The surface that the antibody covered on the DUF1330 domain-containing protein of Alphaproteobacteria was mostly helical. It mixed histidines and lysines with nonpolar side chains, and included leucines from a strand.

Target sequence: MVAYLISFSSQHSNDPDWNKTYGEIVKPLLAKYKAEIISRGKPEKGERSKEWEKVTLIQFPTKDLARKFLADPDYHHAKGLRIYHTSGELYLLGDDT

Starting antibody Fv: VH: EVKLLESGGGLVKPGGSLKLSCTASGITLKDYAMSWVRQIPEKRLEWVASILGEKFITYPDSVAGRFTISRDNVRNILYLQMSSLRSEDTALYYCARINNPDYWGQGTLVTVSS VL: DIVMTQAAFSNPVTLGTSASISCRSTKSLDYGFGDVFLYWYLQKPGQSPQLLIYQGSKRASGVPNRFSSSGSGTDFTLRISRVEAEDVGVYYCAQDFVFRYTFGGGTKLEIK

Structure prediction before any mutation:
């Protein structure tokens, strides 16, 4: 059963190169785990919503592959970079079966 | 079997330069985050450089601007170019992958002394 | 940068009993999904360091299950059950947040 990684973010860093470095690390890792960016953009707000600059929806073939991506030692370094340069929330959605 | 072998250490005067090399076999360096870690005998470990991919490179403030990590992907060699050396840079320098799976060389000694 | 703090010596232990080594960071290292920016290394006398625990609580390849790590946030503990003579050495915690590493000062494990 497919799984989704849902990222809500707003950038708060003045480092102009962090996003390029992040993308260079993450792009091959998404391919390794057969992930696909389904949608990305500034969300339209609904009732009681928070203000976010960007939402990214990433599909994985299984929740297990998404967990392996999140635990990959090479993603680990990109994760730290993203947490340092953004405010946000990250959710993993999908069936465990 | 993975082996990392450091070379290029030695005695140098303050203000001088050295280039350390790390020759790797059994591992393709470009596929891993690689680091240089130094240690004064019987003292703490101190990280001094890391590289991941082509351009994700980090240094602590203590060596920033004086040390440069680089990698030759064809020859599979990791380098540490050190300049403006100070007495506090005297240490055993390890070439390493310090994440899992970890690999460490035996170290090469750098002595900075008048 | 994040400072990692350890006591320089453990309480001496009897062979076959348990030991605990504490580590504290100045910033939280736990950001969810079972991934923690914390590592433990052992340096035996005369040897290069070796990884014991990575990403918080995962044992490195070949590390026996008598080594375990617990804790979250800023407080972490390495536990060694059934201490053996070969466990003598200096234990370092380390962090790698933002691809910048800092090591604790090391804790020397002493046997009675």
């Amino acid at each position: 059963m497919v799984a989704y990684l849902i990222s809500f973010s707003s950038q708060h860093s003045n480092d102009p190169d962090w996003n390029k470095t992040y993308g260079e690390i993450v792009k091959p890792l998404l391919a390794k785990y057969k992930a696909e960016i389904i949608s990305r953009g500034k969300p339209e707000k609904g009732e009681r919503s928070k203000e976010w600059e960007k939402v990214t929806l990433i599909q994985f073939p299984t929740k297990d592959l998404a967990r392996k991506f999140l635990a990959d030692p090479d993603y680990h370094h990109a994760k730290g970079l993203r947490i340092y340069h953004t405010s946000g929330e990250l959710y993993l959605l999908g069936d465990d079966t | 079997e993975v082996k990392l072998l450091e070379s290029g250490g030695g005695l140098v005067k303050p203000g001088g330069s050295l280039k350390l090399s790390c020759t790797a076999s059994g591992i393709t360096l470009k596929d891993y985050a690689m680091s240089w870690v130094r240690q004064i005998p019987e003292k703490r470990l101190e990280w001094v450089a890391s590289i991941l991919g082509e351009k994700f490179i980090t240094y602590p403030d203590s060596v920033a601007g004086r040390f440069t990590i680089s990698r030759d992907n064809v020859r599979n060699i990791l380098y540490l170019q050190m300049s403006s050396l100070r007495s506090e840079d005297t240490a055993l320098y390890y070439c390493a992958r310090i994440n899992n799976p970890d690999y460490w060389g035996q170290g090469t000694l750098v002595t900075v002394s008048s | 940068d994040i400072v990692m703090t350890q006591a320089a010596f453990s309480n001496p232990v009897t062979l076959g009993t348990s030991a605990s080594i504490s580590c504290r960071s100045t910033k939280s290292l736990d950001y969810g999904f079972g991934d923690v920016f914390l590592y433990w290394y052992l340096q035996k006398p005369g040897q290069s360091p070796q990884l014991l625990i990575y990403q918080g609580s995962k044992r490195a390849s070949g590390v026996p299950n008598r080594f375990s790590s617990s804790g979250s946030g800023t407080d972490f503990t390495l536990r060694i059950s059934r201490v053996e003579a070969e466990d003598v050495g200096v234990y370092y915690c380390a962090q790698d947040f933002v691809f910048r590493y800092t090591f604790g000062g090391g804790t020397k494990l002493e046997i009675k």

All structures and binding effects described here were computed rather than measured, and may be mistaken. Antibody residues carry HC for the heavy chain or LC for the light chain, numbered sequentially along each, and unprefixed residues belong to the target. Each design was made from the current lead, initially the starting Fv, and replacements were carried forward only where stated.

The first design changed LC aspartate 35 to tyrosine. The aspartate had a hydrogen bond to His76 and a salt bridge with Lys79. Given this replacement, the variant was expected to fall short of the current lead in binding. It could not be placed reliably, but a compact acid plausibly suited these polar neighbours better than a bulky ring.

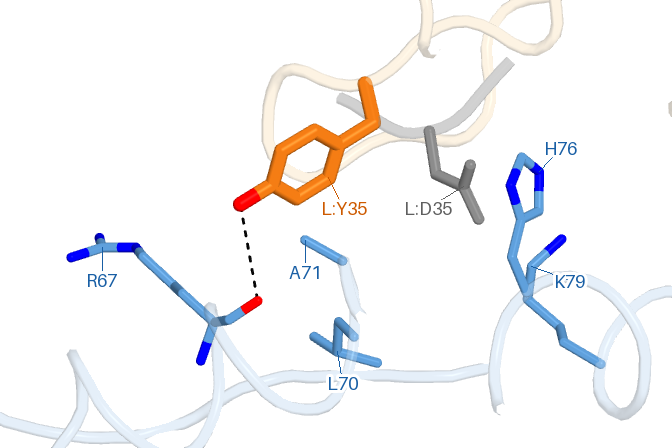
LC aspartate 35 (gray) to tyrosine (orange), with target residues including His76 and Lys79 in blue. Each close-up shows one of several predicted models, with close polar atoms joined by dashes; a bond that most other predictions lack is treated as absent in the text.

The next design combined HC asparagine 99 to aspartate with LC tyrosine 101 to threonine. Both original residues grazed His77, and the asparagine also brushed Pro73. The pair appeared to impair predicted binding. No dependable structure emerged to distinguish the added charge from the lost ring as the cause.

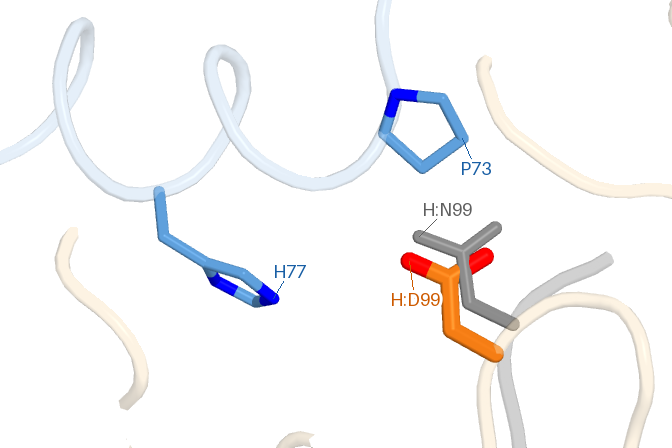
HC asparagine 99 to aspartate, beside Pro73 and His77.

HC alanine 33, in marginal contact with His77, was changed to histidine. The likely effect was much weaker predicted binding. The model settled on no convincing arrangement, possibly because an imidazole needed more room than the methyl group it replaced.

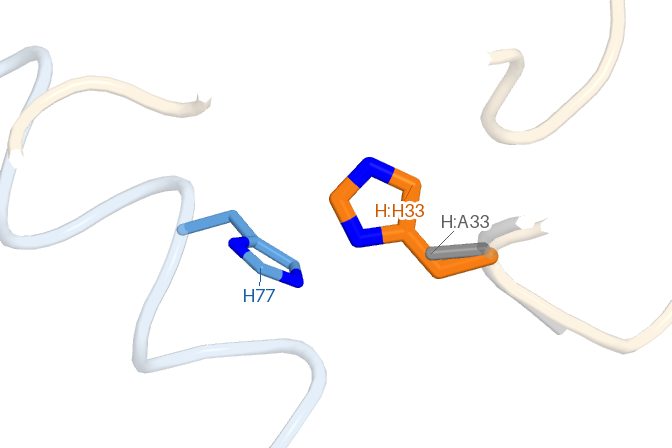
HC histidine in place of alanine 33, overlaid on the earlier pose near His77.

LC tyrosine 31, which rested against Ile83, became tryptophan. With this replacement, the design was expected to equal the current lead in binding. The tryptophan kept the Ile83 contact and added a backbone hydrogen bond with Lys79, suggesting that either aromatic face could cover the isoleucine.

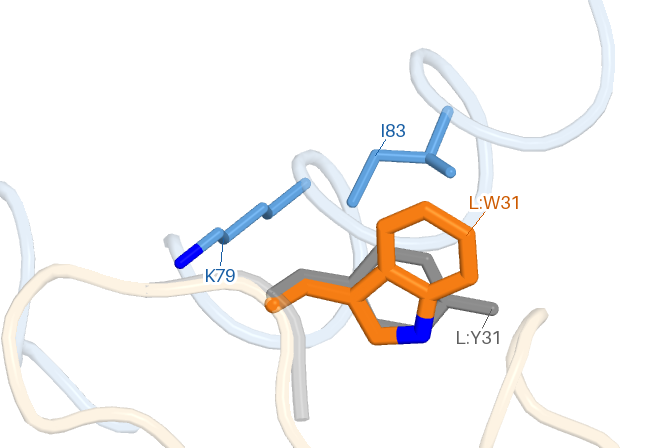
LC tyrosine 31 to tryptophan, with Lys79 and Ile83.

HC aspartate 31 to asparagine was paired with LC phenylalanine 37 to tyrosine. The aspartate scarcely reached Asp74, whereas the phenylalanine lay against His76, Lys79 and Gly80. Together the replacements appeared to have little effect on computed binding. The asparagine remained peripheral. The tyrosine hydrogen-bonded to the backbone of His76 and Gly80 but no longer leaned on Lys79, perhaps an even trade.

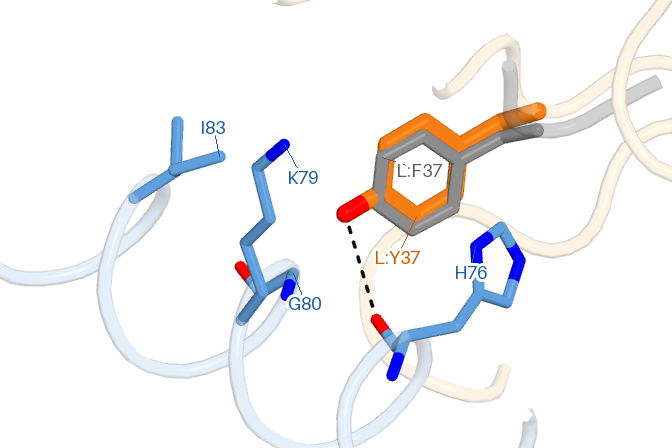
LC phenylalanine 37 to tyrosine, among His76, Lys79, Gly80 and Ile83.

Another design changed LC glutamine 55 to lysine and LC aspartate 96 to asparagine. Both original residues touched His76, the aspartate also through a hydrogen bond. The predicted effect was binding neither clearly stronger nor weaker. The lysine stayed against His76, while the asparagine bonded to His77 and the antibody shifted. New hydrogen bonds from HC Asp31 to Lys32 and HC Ala33 to Asp74, involving backbone atoms, may have offset the contacts that HC Leu52 lost with His77 and HC Phe56 with Leu81.

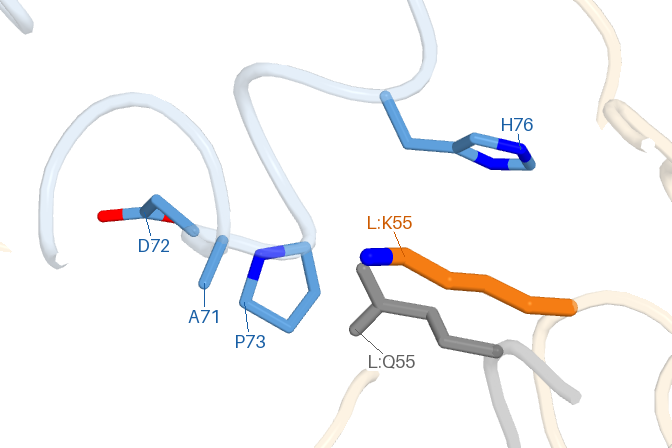
LC glutamine 55 to lysine, near Ala71, Asp72, Pro73 and His76.

LC tyrosine 31, the partner of Ile83, was next changed to arginine. This variant was expected to bind less well than the current lead. Its placement was uncertain, but the tolerance for tryptophan suggested that the nonpolar isoleucine preferred a ring to a flexible, charged chain.

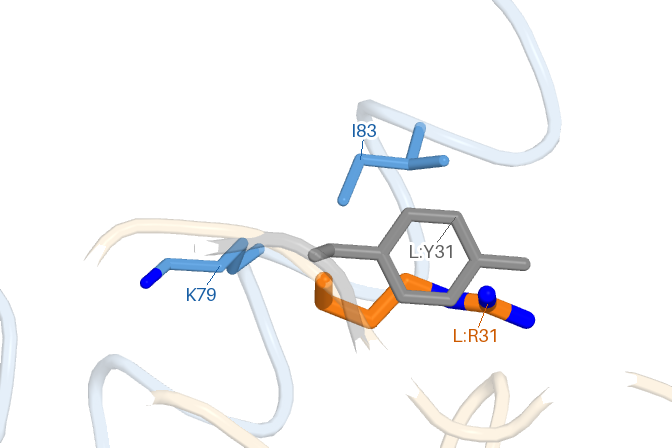
LC tyrosine 31 to arginine, with Lys79 and Ile83.

HC asparagine 99, at the fringe of Pro73 and His77, became methionine. The replacement appeared to leave modelled binding about the same. Methionine only skimmed His76 and His77, while LC Gln55 gained a hydrogen bond to His76. The amide at HC position 99 therefore seemed dispensable.

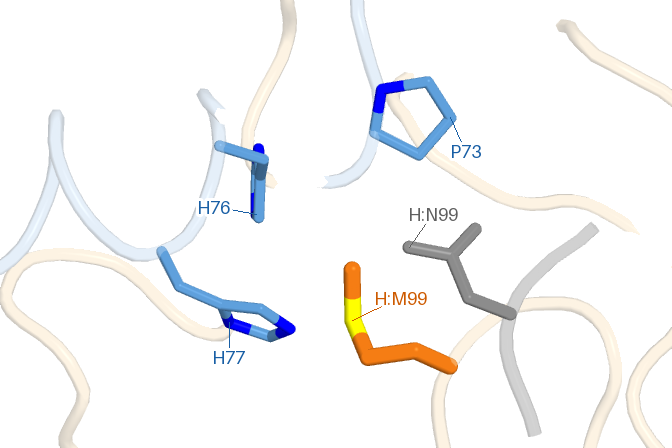
HC asparagine 99 to methionine, beside Pro73, His76 and His77.

LC lysine 58 to valine came with LC phenylalanine 97 to tyrosine. The lysine hardly met Ala71, but the phenylalanine covered Gly80, Ile83 and Tyr84. The expected effect was weaker binding, and no trustworthy arrangement was found. A hydroxyl may have been unwelcome on that largely nonpolar patch, although neither replacement was tested alone.

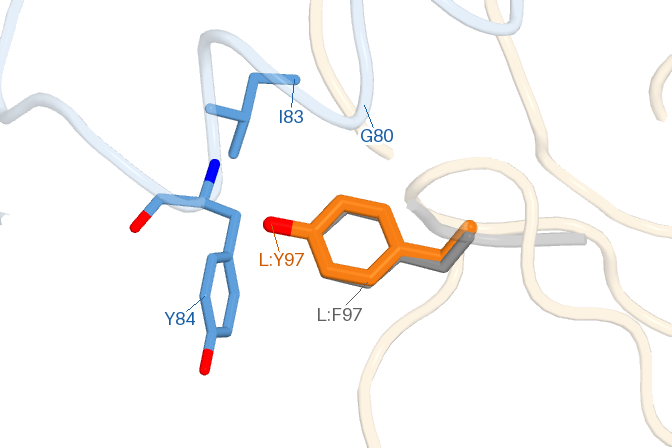
LC phenylalanine 97 to tyrosine, overlaid on the earlier pose with Gly80, Ile83 and Tyr84.

LC tyrosine 39, hydrogen-bonded to His76, was changed to glutamine. Given this replacement, the design was expected to roughly match the current lead in binding. The shorter side chain only just reached His76, so the bond apparently mattered little, perhaps because the histidine had other polar partners.

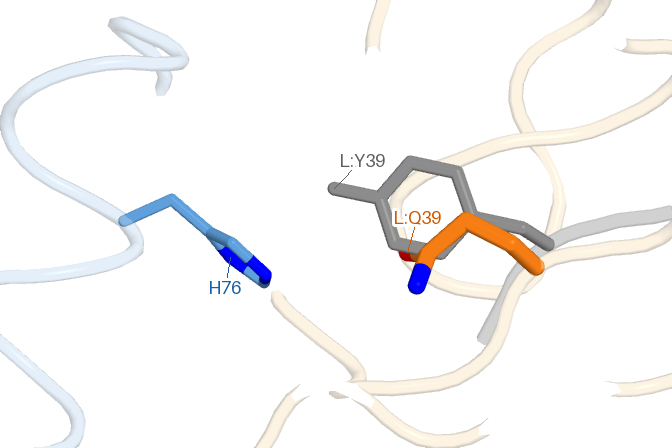
LC tyrosine 39 to glutamine, with His76.

The following design joined HC leucine 52 to valine with LC tyrosine 31 to serine. The leucine sat against Ile25 and His77, and the tyrosine against Ile83. The combination appeared to weaken computed binding and gave no reliable structure. Both side chains shrank, so lost packing at either site was a plausible cause.

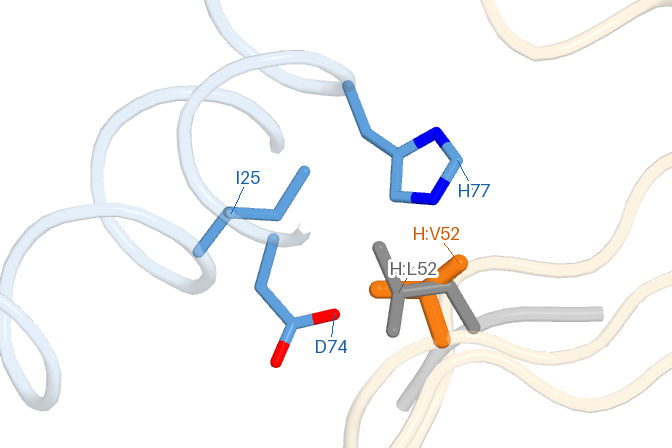
HC leucine 52 to valine, near Ile25, Asp74 and His77.

LC phenylalanine 33, nestled among Leu70, Leu90 and Leu92, became threonine. The likely effect was little change in predicted binding. Threonine left the leucines and merely brushed Ile83. The antibody shifted, gaining the heavy-chain contacts with Lys32 and Asp74 seen in the earlier shift and losing those with His77 and Leu81. This repositioning may have compensated for the missing ring.

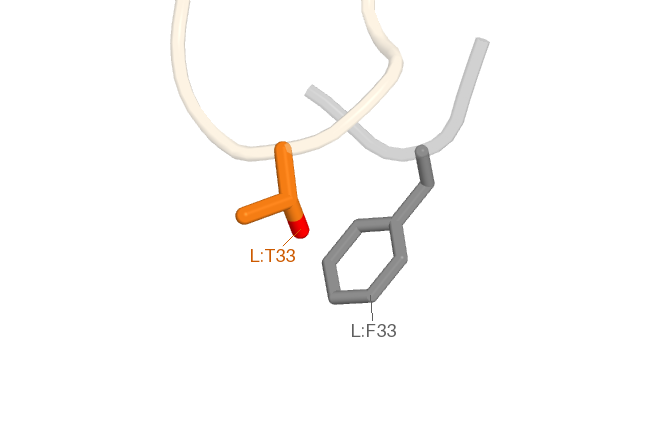
LC phenylalanine 33 to threonine, with the old binder overlaid on the new pose and no target residue close enough to draw.

HC phenylalanine 56 to arginine was combined with LC tyrosine 101 to threonine. The phenylalanine lay across Thr21, Ile25 and Leu81, and the tyrosine grazed His77. With both replacements, the variant was expected to fall short of the current lead in binding. Its position was unresolved. Arginine might have suited the largely nonpolar patch poorly, but the same threonine had featured in an earlier setback and could also have been responsible.

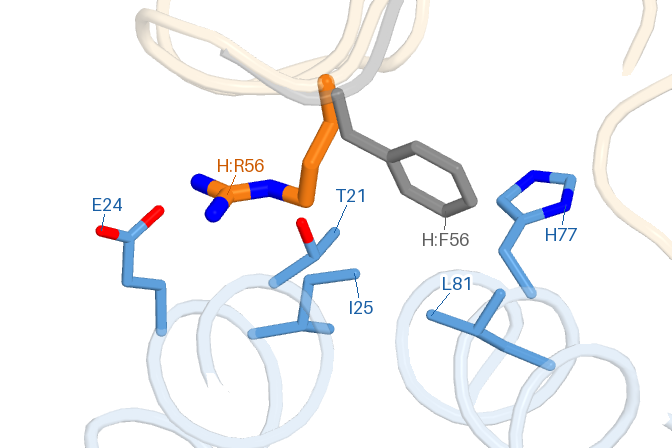
HC phenylalanine 56 to arginine, overlaid on the earlier pose near Thr21, Glu24, Ile25 and Leu81.

HC alanine 33, just within reach of His77, was then changed to leucine. This appeared to impair predicted binding severely, and left no credible arrangement. Since polar histidine and nonpolar leucine fared alike, size was the probable difficulty.

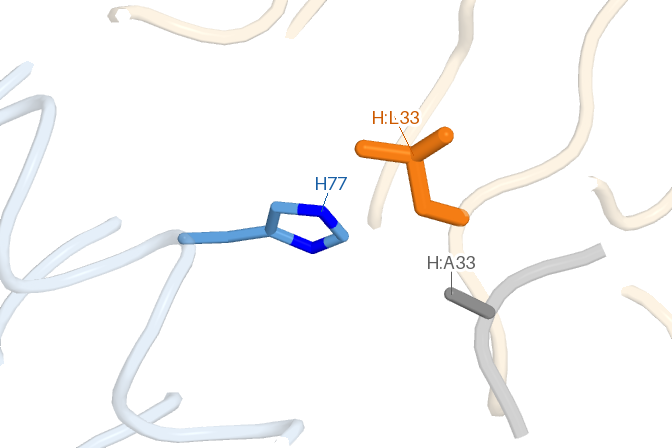
HC alanine 33 to leucine, beside His77.

LC valine 98, which pressed against Tyr84, became glycine. The predicted effect was much stronger binding, and this design became the current lead. Glycine made only light contact with Gly80, Leu81 and Tyr84. Elsewhere, HC Leu52 reached Thr21, and HC Phe56 exchanged Ile25 for Asp17 and Trp18. LC Phe33 lost Leu90, and LC Asp35 lost its salt bridge with Lys79, which was evidently not essential. Removing the branched side chain may have let the loop settle closer to the helix, or allowed a backbone conformation difficult for valine.

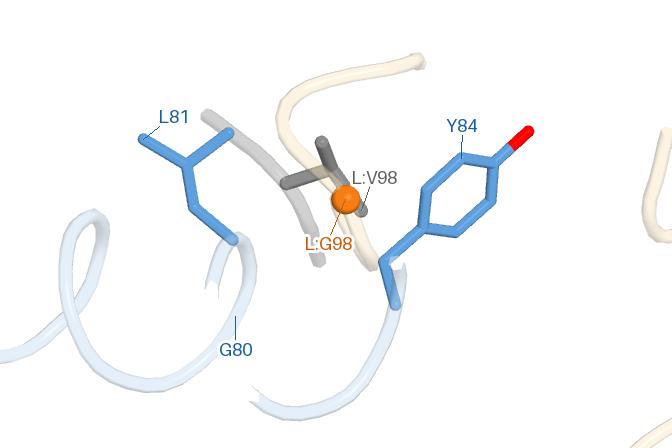
LC valine 98 to glycine, with Gly80, Leu81 and Tyr84.

On that background, HC phenylalanine 56 was changed to tyrosine and LC phenylalanine 97 to leucine. The former touched Asp17, Trp18, Thr21 and Leu81, and the latter Ile83 and Tyr84. Given these replacements, the variant was expected to surpass the current lead in binding, and it took that place. The tyrosine kept the ring's contacts and added hydrogen bonds to Asp15 and His85. The leucine lay against Gly80 and Ile83, and LC Gly98 formed a backbone-to-backbone hydrogen bond with Gly80. LC Phe33 also gained packing against Leu92, and LC Phe37 against Ile83. The hydroxyl, a closer loop fit, or both could have supplied the gain.

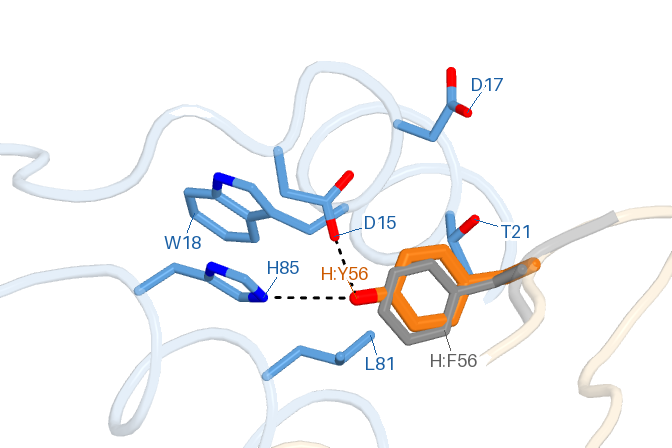
HC phenylalanine 56 to tyrosine, among Asp15, Asp17, Trp18, Thr21, Leu81 and His85.

LC glycine 32, whose backbone hydrogen-bonded to Lys79, was changed to serine. The replacement appeared to impair modelled binding. The bond survived, and LC Asp35 moved its packing from His76 to Lys79. These contacts did not clearly explain the decline, although the loop may have needed glycine's conformational freedom.

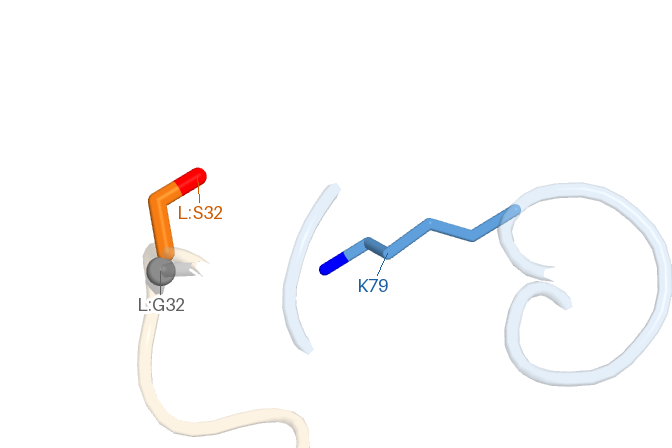
LC glycine 32 to serine, beside Lys79.

The best design overall carried LC valine 98 to glycine, HC phenylalanine 56 to tyrosine and LC phenylalanine 97 to leucine. It was predicted to bind far better than the starting Fv, with moderate confidence in its modelled interface.

Final sequence: VH: EVKLLESGGGLVKPGGSLKLSCTASGITLKDYAMSWVRQIPEKRLEWVASILGEKYITYPDSVAGRFTISRDNVRNILYLQMSSLRSEDTALYYCARINNPDYWGQGTLVTVSS VL: DIVMTQAAFSNPVTLGTSASISCRSTKSLDYGFGDVFLYWYLQKPGQSPQLLIYQGSKRASGVPNRFSSSGSGTDFTLRISRVEAEDVGVYYCAQDLGFRYTFGGGTKLEIK

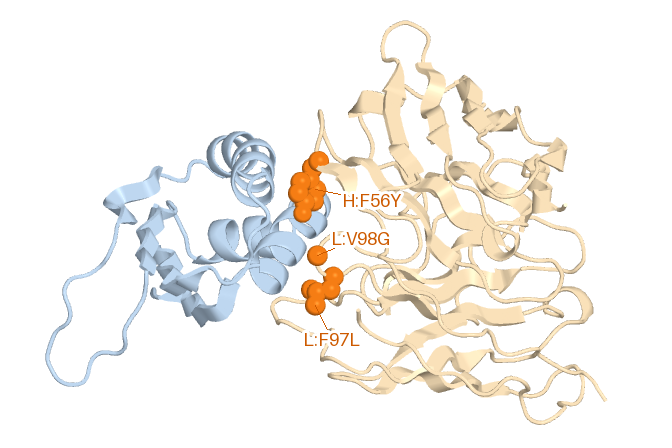
The final complex, with the target pale blue, the antibody pale orange and the side chains that differ from the start as orange spheres.

The predictions favored a binder fitted closely to the helix running from His76 to His85. The clearest preference was for glycine at LC position 98, opposite Gly80, flanked in the final model by LC Leu97 against Ile83, LC Phe99 against His77 and LC Arg100 bonded to Tyr84. Tyrosine at HC position 56, favored jointly with that leucine, offered a ring to Trp18 and Leu81 and hydrogen bonds to Asp15 and His85. The predictions also favored keeping an aromatic residue at LC position 31, glycine at LC position 32 and aspartate at LC position 35. Around His76, LC Phe37 supplied packing and LC Tyr39, LC Gln55 and LC Asp96 supplied hydrogen bonds, though these positions tolerated the replacements tried. Most strongly disfavored was bulk at HC position 33, where an alanine that hardly touched the target apparently had no room to grow.